# Substitutions in a minibinder for a Niastella Knr4/Smi1-like protein

The target is a Knr4/Smi1-like domain-containing protein from Niastella.

Target sequence: MNFLNESYLKFQFIYPPEYIRIVELGLVNIQPWEILVDDRVKLRYEGLKSRYPERKLIPFAQRRDCDDVACWDLNNEGKLIIIHDYASVGYELVKEYNTFWDWFRDAIDDMVNFINDDIE

Starting binder: QDPLEQFAITIHRFNEAQARYAERNRAYRNRERDRPYRNRERRPRSSFYELTPADEEEMRRLRRLLRRFLAELPQ

Co-folded model of the target and the binder:
């Protein structure tokens, strides 16, 4: 699994150790959240850069059931935020978290209550 | 043992259980679609169907374990 790196980004970014740890443990599919790596993280990164040019975002997870994306906001000291992607500029901020573990707790709560039913 | 490793194992088991539930629900919905018309009208169905008793117990156990692990996560 490949993260965004300095060669691609053209600036330094250090992933939080706790995020690296959960990815190393294989926790890449915590429905409805999915971890973004490889080409999917590059695609989302470029899309967010194009759609929200005033922001500097590192996406790391996305929801399967809507357009929400979990990102580190490099314009705000790496704060973890949820962006509703494709929202009109200025209306995309959904939520902020103080720590990675606060987001992860909500993600697991969602997973425990999520009905992964095949909705046709 | 690393608490996060146990957490990851429990999450994996939860996902496998949900996948079995989703597959069973899909198979049930396919049979409902193919049932004679009179049987469909007798018992309306939501898009969410009950788990078997064994599945319900397994899901309840896994949910309890996950919630305990959530309480152990760092601040």
């Amino acid at each position: 699994m490949n993260f965004l790196n300095e060669s691609y980004l053209k600036f330094q970014f250090i992933y939080p150790p706790e995020y690296i740890r959960i990815v190393e443990l294989g926790l890449v599919n915590i429905q409805p959240w999915e971890i973004l790596v490889d080409d999917r993280v590059k695609l989302r990164y470029e899309g967010l850069k194009s759609r929200y040019p005033e922001r500097k975002l590192i996406p790391f997870a996305q929801r399967r059931d809507c357009d929400d994306v979990a990102c580190w906001d490099l314009n705000n000291e790496g704060k973890l935020i949820i962006i509703h992607d494709y929202a009109s500029v200025g209306y995309e901020l959904v939520k902020e978290y103080n720590t990675f573990w606060d987001w992860f707790r909500d993600a697991i709560d969602d997973m425990v209550n999520f009905i992964n039913d095949d909705i046709e | 043992q690393d608490p996060l490793e146990q957490f990851a194992i429990t999450i994996h088991r939860f996902n496998e259980a949900q996948a079995r539930y989703a597959e069973r629900n899909r198979a049930y919905r396919n049979r409902e679609r193919d049932r004679p018309y009179r049987n469909r009208e007798r018992r309306p169905r939501s898009s969410f169907y009950e788990l078997t008793p064994a599945d319900e117990e397994e899901m309840r156990r896994l949910r309890r374990l996950l919630r305990r692990f959530l309480a152990e996560l760092p601040q």

All structures and outcomes here are computed predictions, and none is a measurement.

## Helix 1 and the long loop

Step 1. What is your best estimate: does Gln18Arg, in the binder's first helix, strengthen, weaken or preserve binding?

Prediction: Strengthens, by this estimate. Gln18 hydrogen-bonds to the backbone of target Phe114. Arginine bonds instead to the backbone of target Gln31 and rests against Ile115. Its greater length probably lets it engage both of these target loops at once. This design becomes the parent, on which further substitutions are made.

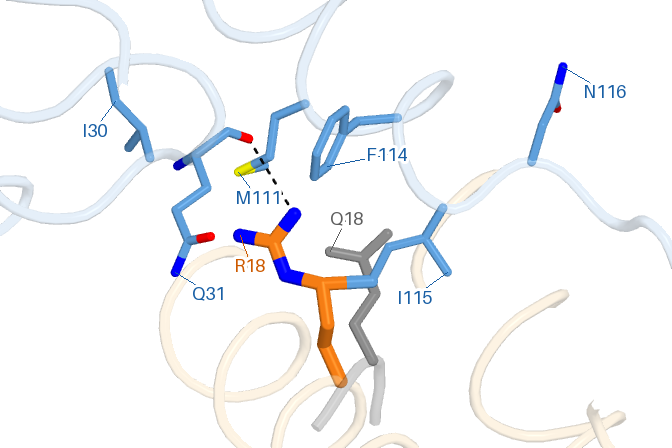
Gln18Arg near target Gln31, Phe114 and Ile115, with the old side chain gray, the new one orange and target residues blue. Here and below, any dashes link polar atoms that lie close in one sampled model; the text goes by what most predictions agree on, which may be fewer bonds.

Step 2. Good or bad for binding: Phe48Arg, in the binder's long loop?

Prediction: Neither good nor bad. Phe48 has no lasting contact with the target, and arginine only grazes target Ile115 and Asn116, apparently too lightly to matter. The parent stays.

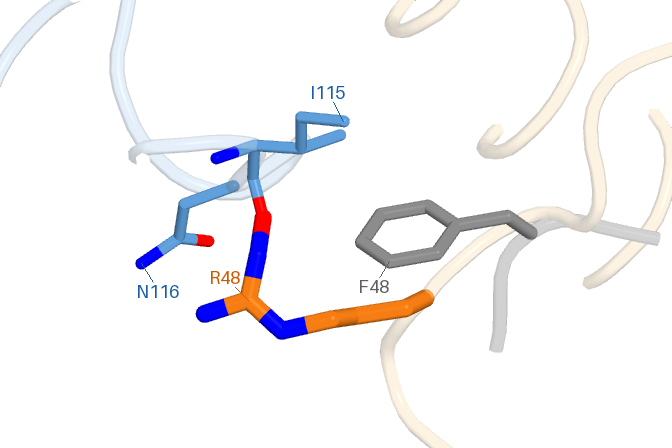
Phe48Arg near target Ile115 and Asn116, with the old binder superimposed on the new pose.

Step 3. Does Phe7Asp, in helix 1, make this a weaker binder?

Prediction: Yes, far weaker. The phenylalanine ring lies against target Phe104 and Ile108, while aspartate finds no stable partner. A short, charged side chain cannot cover that hydrophobic surface and is costly to withdraw from water, which likely explains the drop. Phe7 stays.

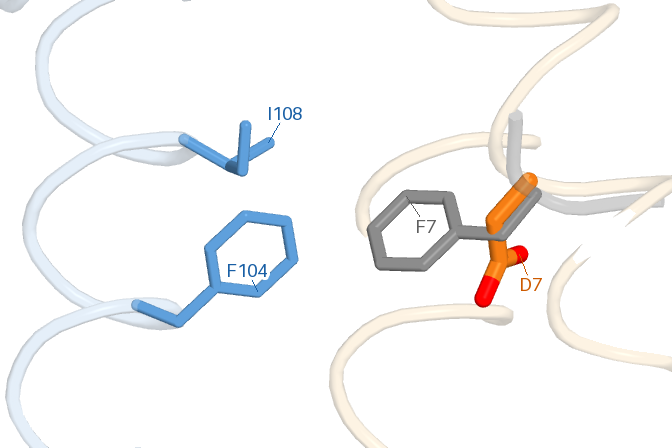
Phe7Asp with target Phe104 and Ile108.

Step 4. Consider Ala8Glu in helix 1, Arg45Tyr in the long loop and Met59Ser in helix 3. Worth it?

Prediction: Probably not; binding is predicted to fall. Ala8 fits against target Leu25 and Leu27, whereas glutamate keeps only Leu27 and brings charge to a nonpolar patch. Serine gives up Met59's contact with target Ile115. Position 45 is out of contact before and after. Either lost contact could be responsible, and the set is discarded.

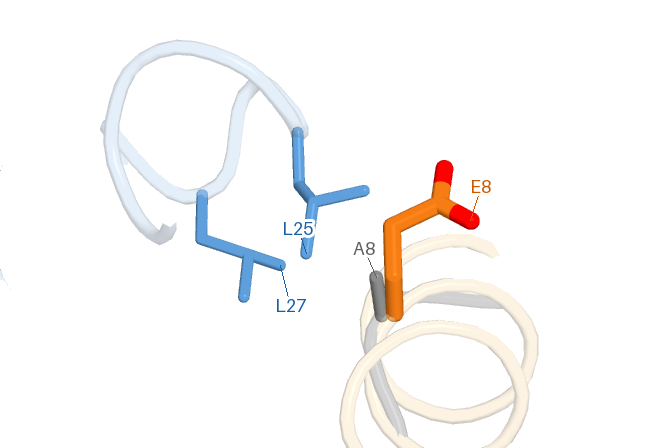
Ala8Glu with target Leu25 and Leu27.

## Helix 3, the loops and the start of helix 1

Step 5. Would you expect Glu56Gln, in helix 3, to strengthen, weaken or preserve binding?

Prediction: Preserves it, by this estimate. Neither side chain holds a contact with the target, so removing the charge breaks no interface interaction. The parent keeps Glu56.

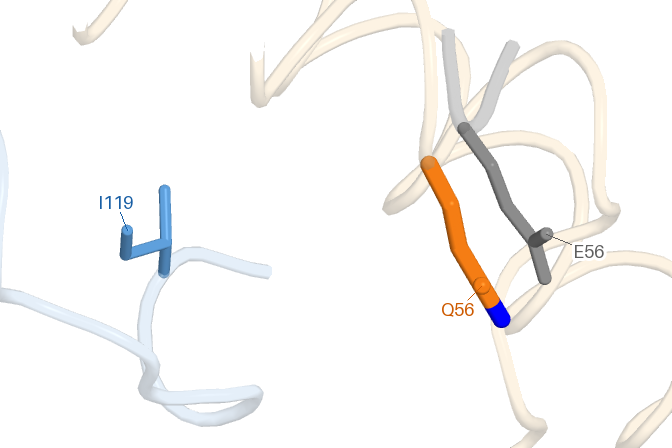
Glu56Gln with target Ile119.

Step 6. Is Asp2Leu, at the binder's amino terminus, good or bad for binding?

Prediction: Neither. Asp2 forms a salt bridge with target Arg21, and leucine leans on target Trp101 instead. The new nonpolar contact may offset the lost charge pair, or both may count for little at the end of the chain. Asp2 remains.

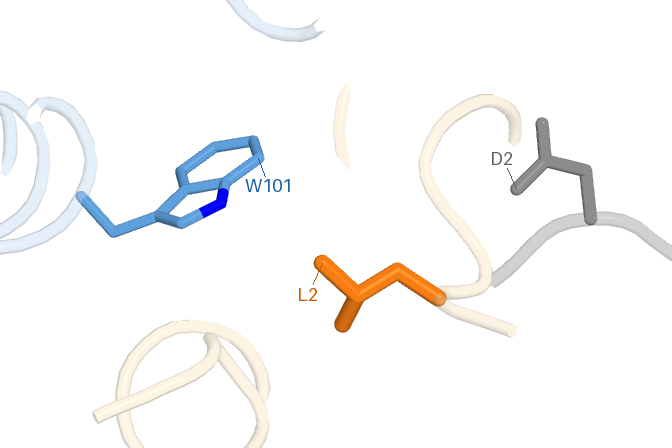
Asp2Leu with target Trp101, the old binder superimposed on the new pose.

Step 7. Does Arg45Phe, in the long loop, weaken binding?

Prediction: No, binding is about unchanged. Neither arginine nor phenylalanine settles against the target, and an aromatic ring offers little without a surface to cover. The parent stays.

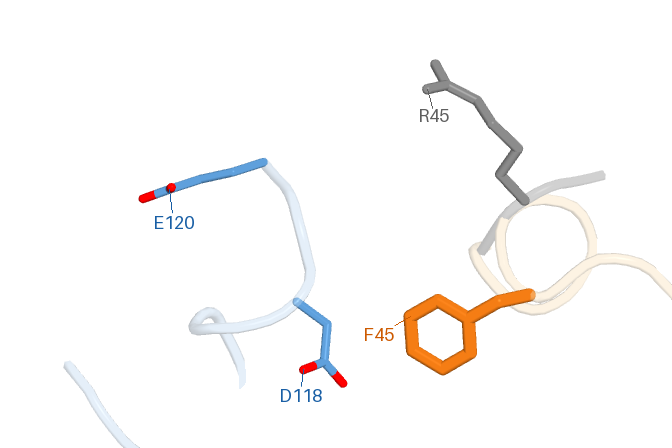
Arg45Phe with target Asp118 and Glu120.

Step 8. How about Ile9Leu, in helix 1? Is it worth making?

Prediction: Not for binding; no real change is expected. Although its neighbour Ala8 touches the target, position 9 does not with either side chain. Adjacent residues in a helix point in different directions. Ile9 is retained.

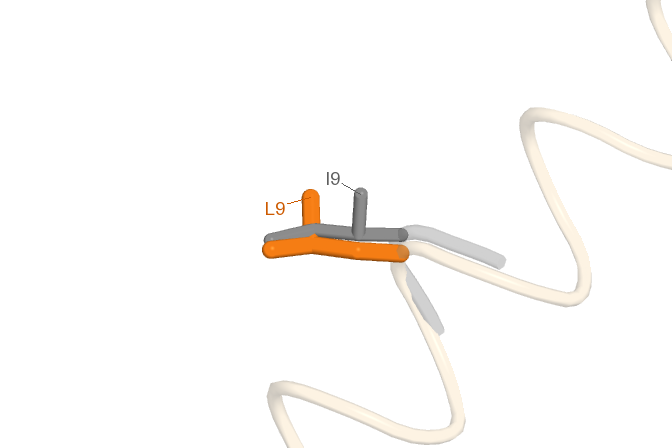
Ile9Leu, with no target residue close enough to draw.

Step 9. By your best estimate, does Arg45Asn strengthen, weaken or preserve binding?

Prediction: Preserves it, by this estimate. Asparagine stays clear of the target, as arginine does. Elsewhere, binder Ile11 picks up target Ile108 and binder His12 picks up Gly26, without evident benefit. The parent is unchanged.

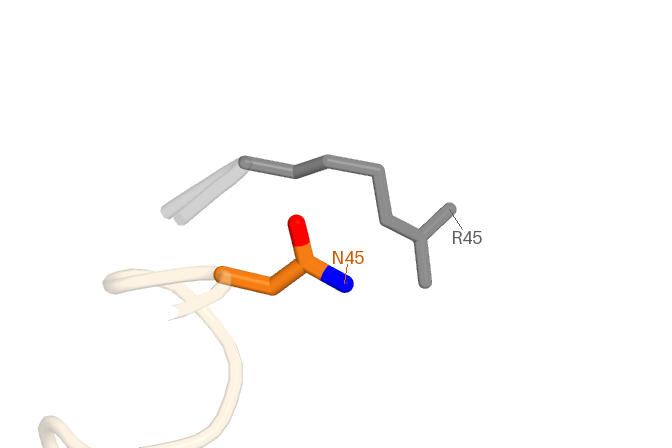
Arg45Asn, with the old binder superimposed on the new pose and no target residue close enough to draw.

Step 10. Good or bad for binding: Asp2Lys, Leu4Ile and Phe7Arg together?

Prediction: Bad, by a wide margin. The binder has no reliable modelled placement, so its new contacts cannot be read. In the parent, Asp2 pairs with target Arg21, Leu4 meets Leu25 and Trp101, and Phe7 covers Phe104 and Ile108. Given step 3, a charge at position 7 is the leading suspect, but lysine near Arg21 or the different branching of isoleucine could contribute. All three are dropped.

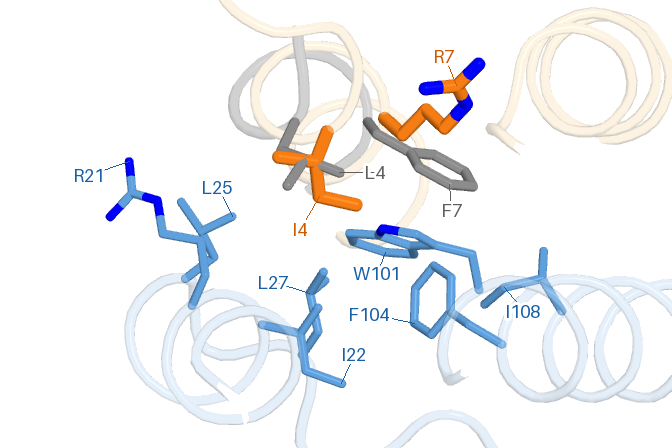
Leu4Ile and Phe7Arg with target Arg21, Leu25, Trp101, Phe104 and Ile108.

## Around the target's Trp101–Asn113 helix

Step 11. Does Arg67Tyr, in helix 3, make this a weaker binder?

Prediction: No, a stronger one. Arg67 hydrogen-bonds to target Asn113. Tyrosine bonds to target Asp109 instead and lies against both Asp109 and Val112. A ring tipped with a hydroxyl plausibly suits this spot, where a nonpolar side chain sits beside an acidic one. The gain comes despite binder Asn15 losing its bond to the backbone of target Asn29. This design is the new parent.

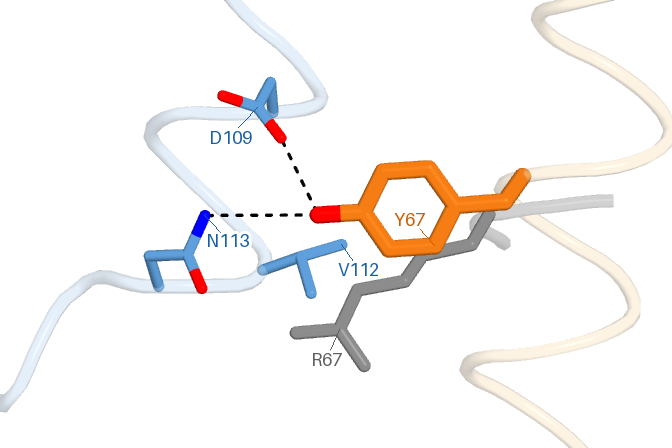
Arg67Tyr with target Asp109, Val112 and Asn113.

Step 12. Take Glu5Gln in helix 1, Leu70Asp in helix 3 and Leu73Phe in the binder's tail. Worth it?

Prediction: Probably not; binding is predicted to fall sharply. Asp70 forms a salt bridge with target Arg105 but loses leucine's contact with Ile108 and its backbone bond to Arg105. Phe73 keeps target Trp101 but not Phe104 or Arg105. Gln5 sits more fully on target Leu25. The binder also shifts, and its Leu4 leaves Trp101. The salt bridge seems a poor exchange for so much nonpolar contact, though no single substitution can be blamed. The parent stays.

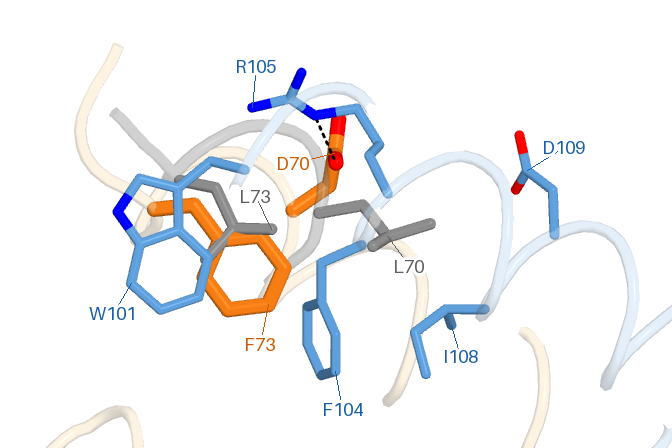
Leu70Asp and Leu73Phe with target Trp101, Phe104, Arg105 and Ile108.

Step 13. Do you estimate that Phe14Val, Ala22Met and Arg26Leu, all in helix 1, strengthen, weaken or preserve binding?

Prediction: They weaken it greatly, by this estimate. Phe14 spans target Met111 and Val112, while the smaller valine touches Met111 and Ile115. Positions 22 and 26 lack stable target contacts before and after. The binder moves, parting its Ala8 from target Leu25 and its Ile11 from Ile108. Loss of the ring is the likeliest cause, though it is not tested alone. None is carried forward.

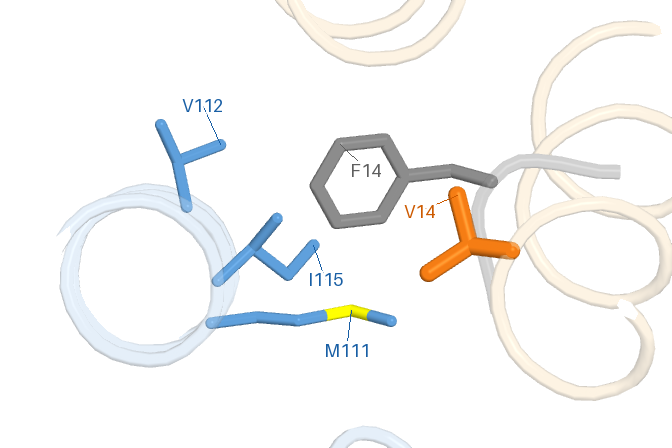
Phe14Val with target Met111, Val112 and Ile115.

Step 14. Good or bad for binding: Leu4Asp, at the start of helix 1?

Prediction: Bad. Leu4 reaches target Leu25 and Trp101. Aspartate keeps Leu25 and gains a salt bridge with target Arg21, but lets go of Trp101. An exposed charge pair, competing with water, probably repays less than leucine against tryptophan. Leu4 stays.

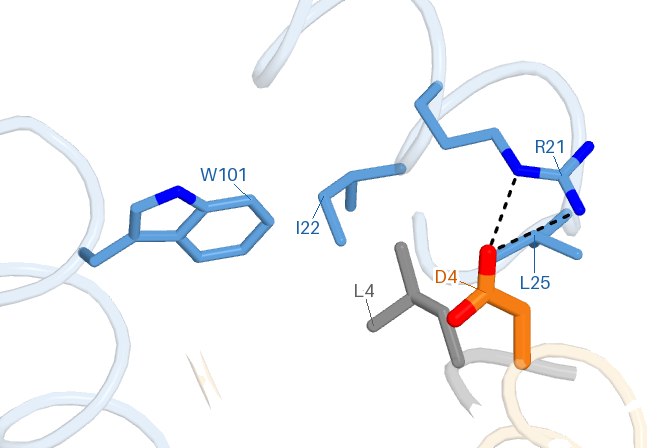
Leu4Asp with target Arg21, Leu25 and Trp101.

## Facing the target's loops and Arg21

Step 15. Does Phe48Arg weaken binding in the current parent, which carries Tyr67?

Prediction: No, binding is essentially unchanged. Here Phe48 does rest on target Ile115, while arginine only brushes Asp117 and Glu120. The ring's contact appears dispensable, and the positive charge forms no salt bridge with these acids. The parent is kept.

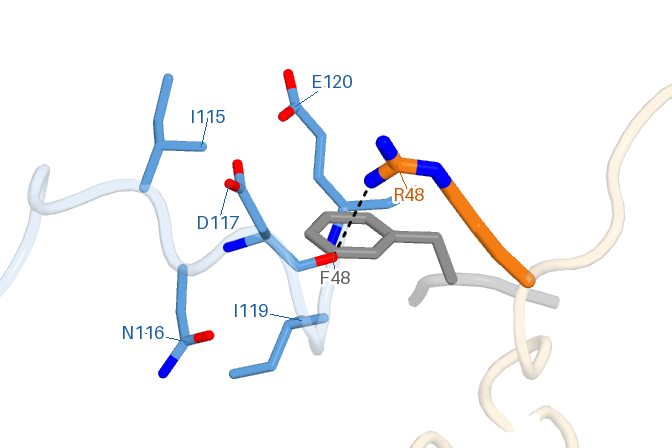
Phe48Arg with target Ile115, Asp117 and Glu120.

Step 16. Consider His12Phe, Asn15Leu and Ala22Arg, along helix 1. Worth it?

Prediction: Probably, yes. A gain in binding is predicted. Phe12 keeps histidine's contacts with target Gly26 and Leu27 but loses its bond to the Leu25 backbone. Asn15 only skims target Asn29 and Met111, whereas leucine settles onto Ile30 and Met111. Ala22 does not reach the target, but arginine lies along Phe114 and hydrogen-bonds to the backbone of Phe114 and Ile115. Binder Phe14 and Arg18 also gain contact with Ile115.

Leucine's nonpolar fit and arginine's reach are both plausible sources of the gain, but this step cannot separate them. All three substitutions enter the parent.

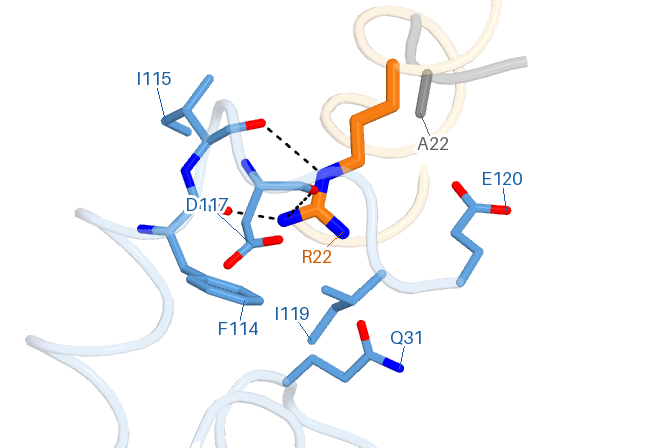
Ala22Arg with target Gln31, Phe114, Ile115 and Asp117.

Step 17. With Phe12, Leu15 and Arg22 in place, would you expect Phe48Arg to strengthen, weaken or preserve binding?

Prediction: Preserves it, by this estimate. Neither side chain stays in contact with the target in this parent. As in steps 2 and 15, the choice seems to matter little, and Phe48 remains.

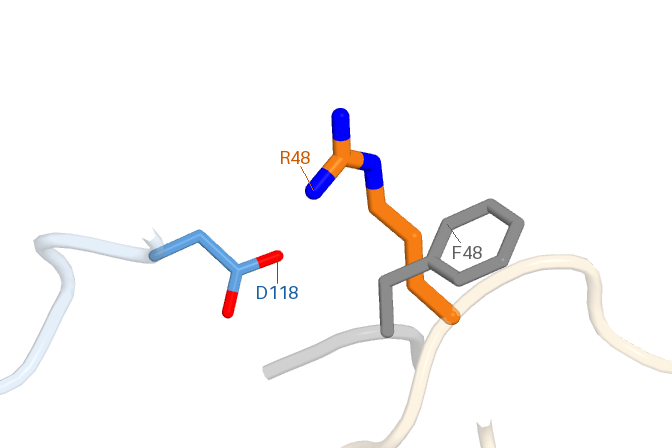
Phe48Arg with target Asp118.

Step 18. Is Asp2Thr good or bad for binding?

Prediction: Neither good nor bad. Threonine gives up the salt bridge and only just reaches target Arg21. Since leucine is tolerated here too, that bridge appears to be optional, although a new one between binder Arg26 and target Asp117 may offer some compensation. The parent keeps Asp2.

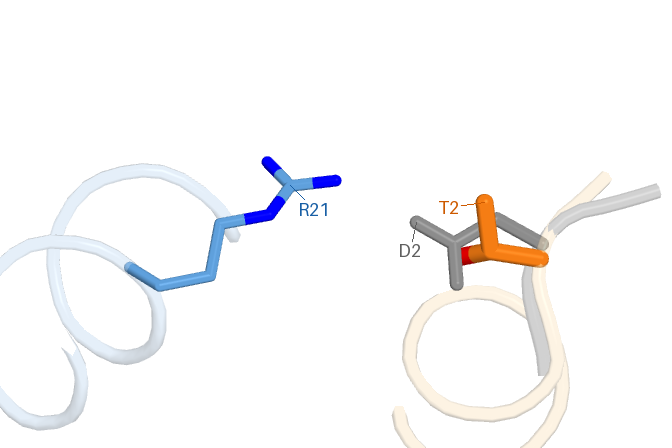
Asp2Thr with target Arg21.

Step 19. Does Phe12His, which restores the starting residue, make this a weaker binder?

Prediction: No, binding is about the same. Both rings lie over target Gly26 and Leu27, and histidine recovers its bond to the Leu25 backbone. This suggests that the gain in step 16 comes from Leu15, Arg22 or both. The parent retains Phe12.

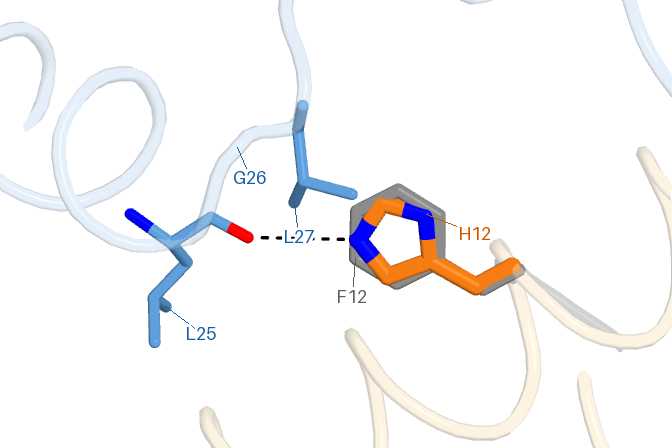
Phe12His with target Leu25, Gly26 and Leu27.

## The whole interface

The best design is the one from step 16, carrying His12Phe, Asn15Leu, Gln18Arg, Ala22Arg and Arg67Tyr. It is predicted to bind far better than the starting binder, and its interface is modelled with confidence.

Final binder: QDPLEQFAITIFRFLEARARYRERNRAYRNRERDRPYRNRERRPRSSFYELTPADEEEMRRLRRLLYRFLAELPQ

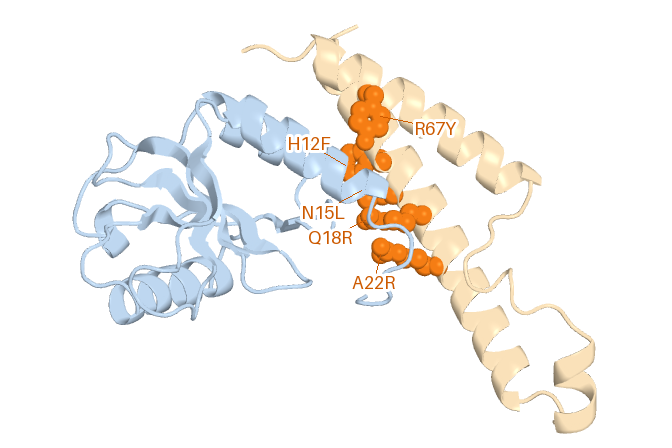
The final complex, with the target pale blue, the binder pale orange and side chains that differ from the start as orange spheres.

The predictions favor a broad nonpolar face on helix 1. Binder Leu4 covers target Leu25 and Trp101, Phe7 covers Phe104, and the small Ala8 fits against Leu25 and Leu27. Ile11, Phe14 and Leu15 continue this face across Ile108, Met111, Val112 and Ile30. From the other side, binder Leu70 and Leu73 lie along the target helix bearing Trp101, Arg105 and Ile108. Positions 4 and 7 are tested singly; the case for the others rests on combined substitutions or modelled contacts alone.

Beside that face, the predictions favor side chains that both pack and hydrogen-bond. Arginine at 18 reaches the backbone of the target's Gln31 and Phe114 loops, and tyrosine at 67 suits target Asp109 and Val112. Each improves predicted binding on its own. Arginine at 22 plays a similar part at target Phe114 and Ile115, though its contribution is not separated from that of Leu15.

Binder positions 2, 9, 12, 45, 48 and 56 tolerate the single substitutions tried, without predicted gain. The predictions argue against charge at positions 4 and 7 and, less directly, against charge at 8 or 70 or a smaller residue at 14. Above all, they favor keeping the target's hydrophobic surface covered, even where a salt bridge is available in exchange.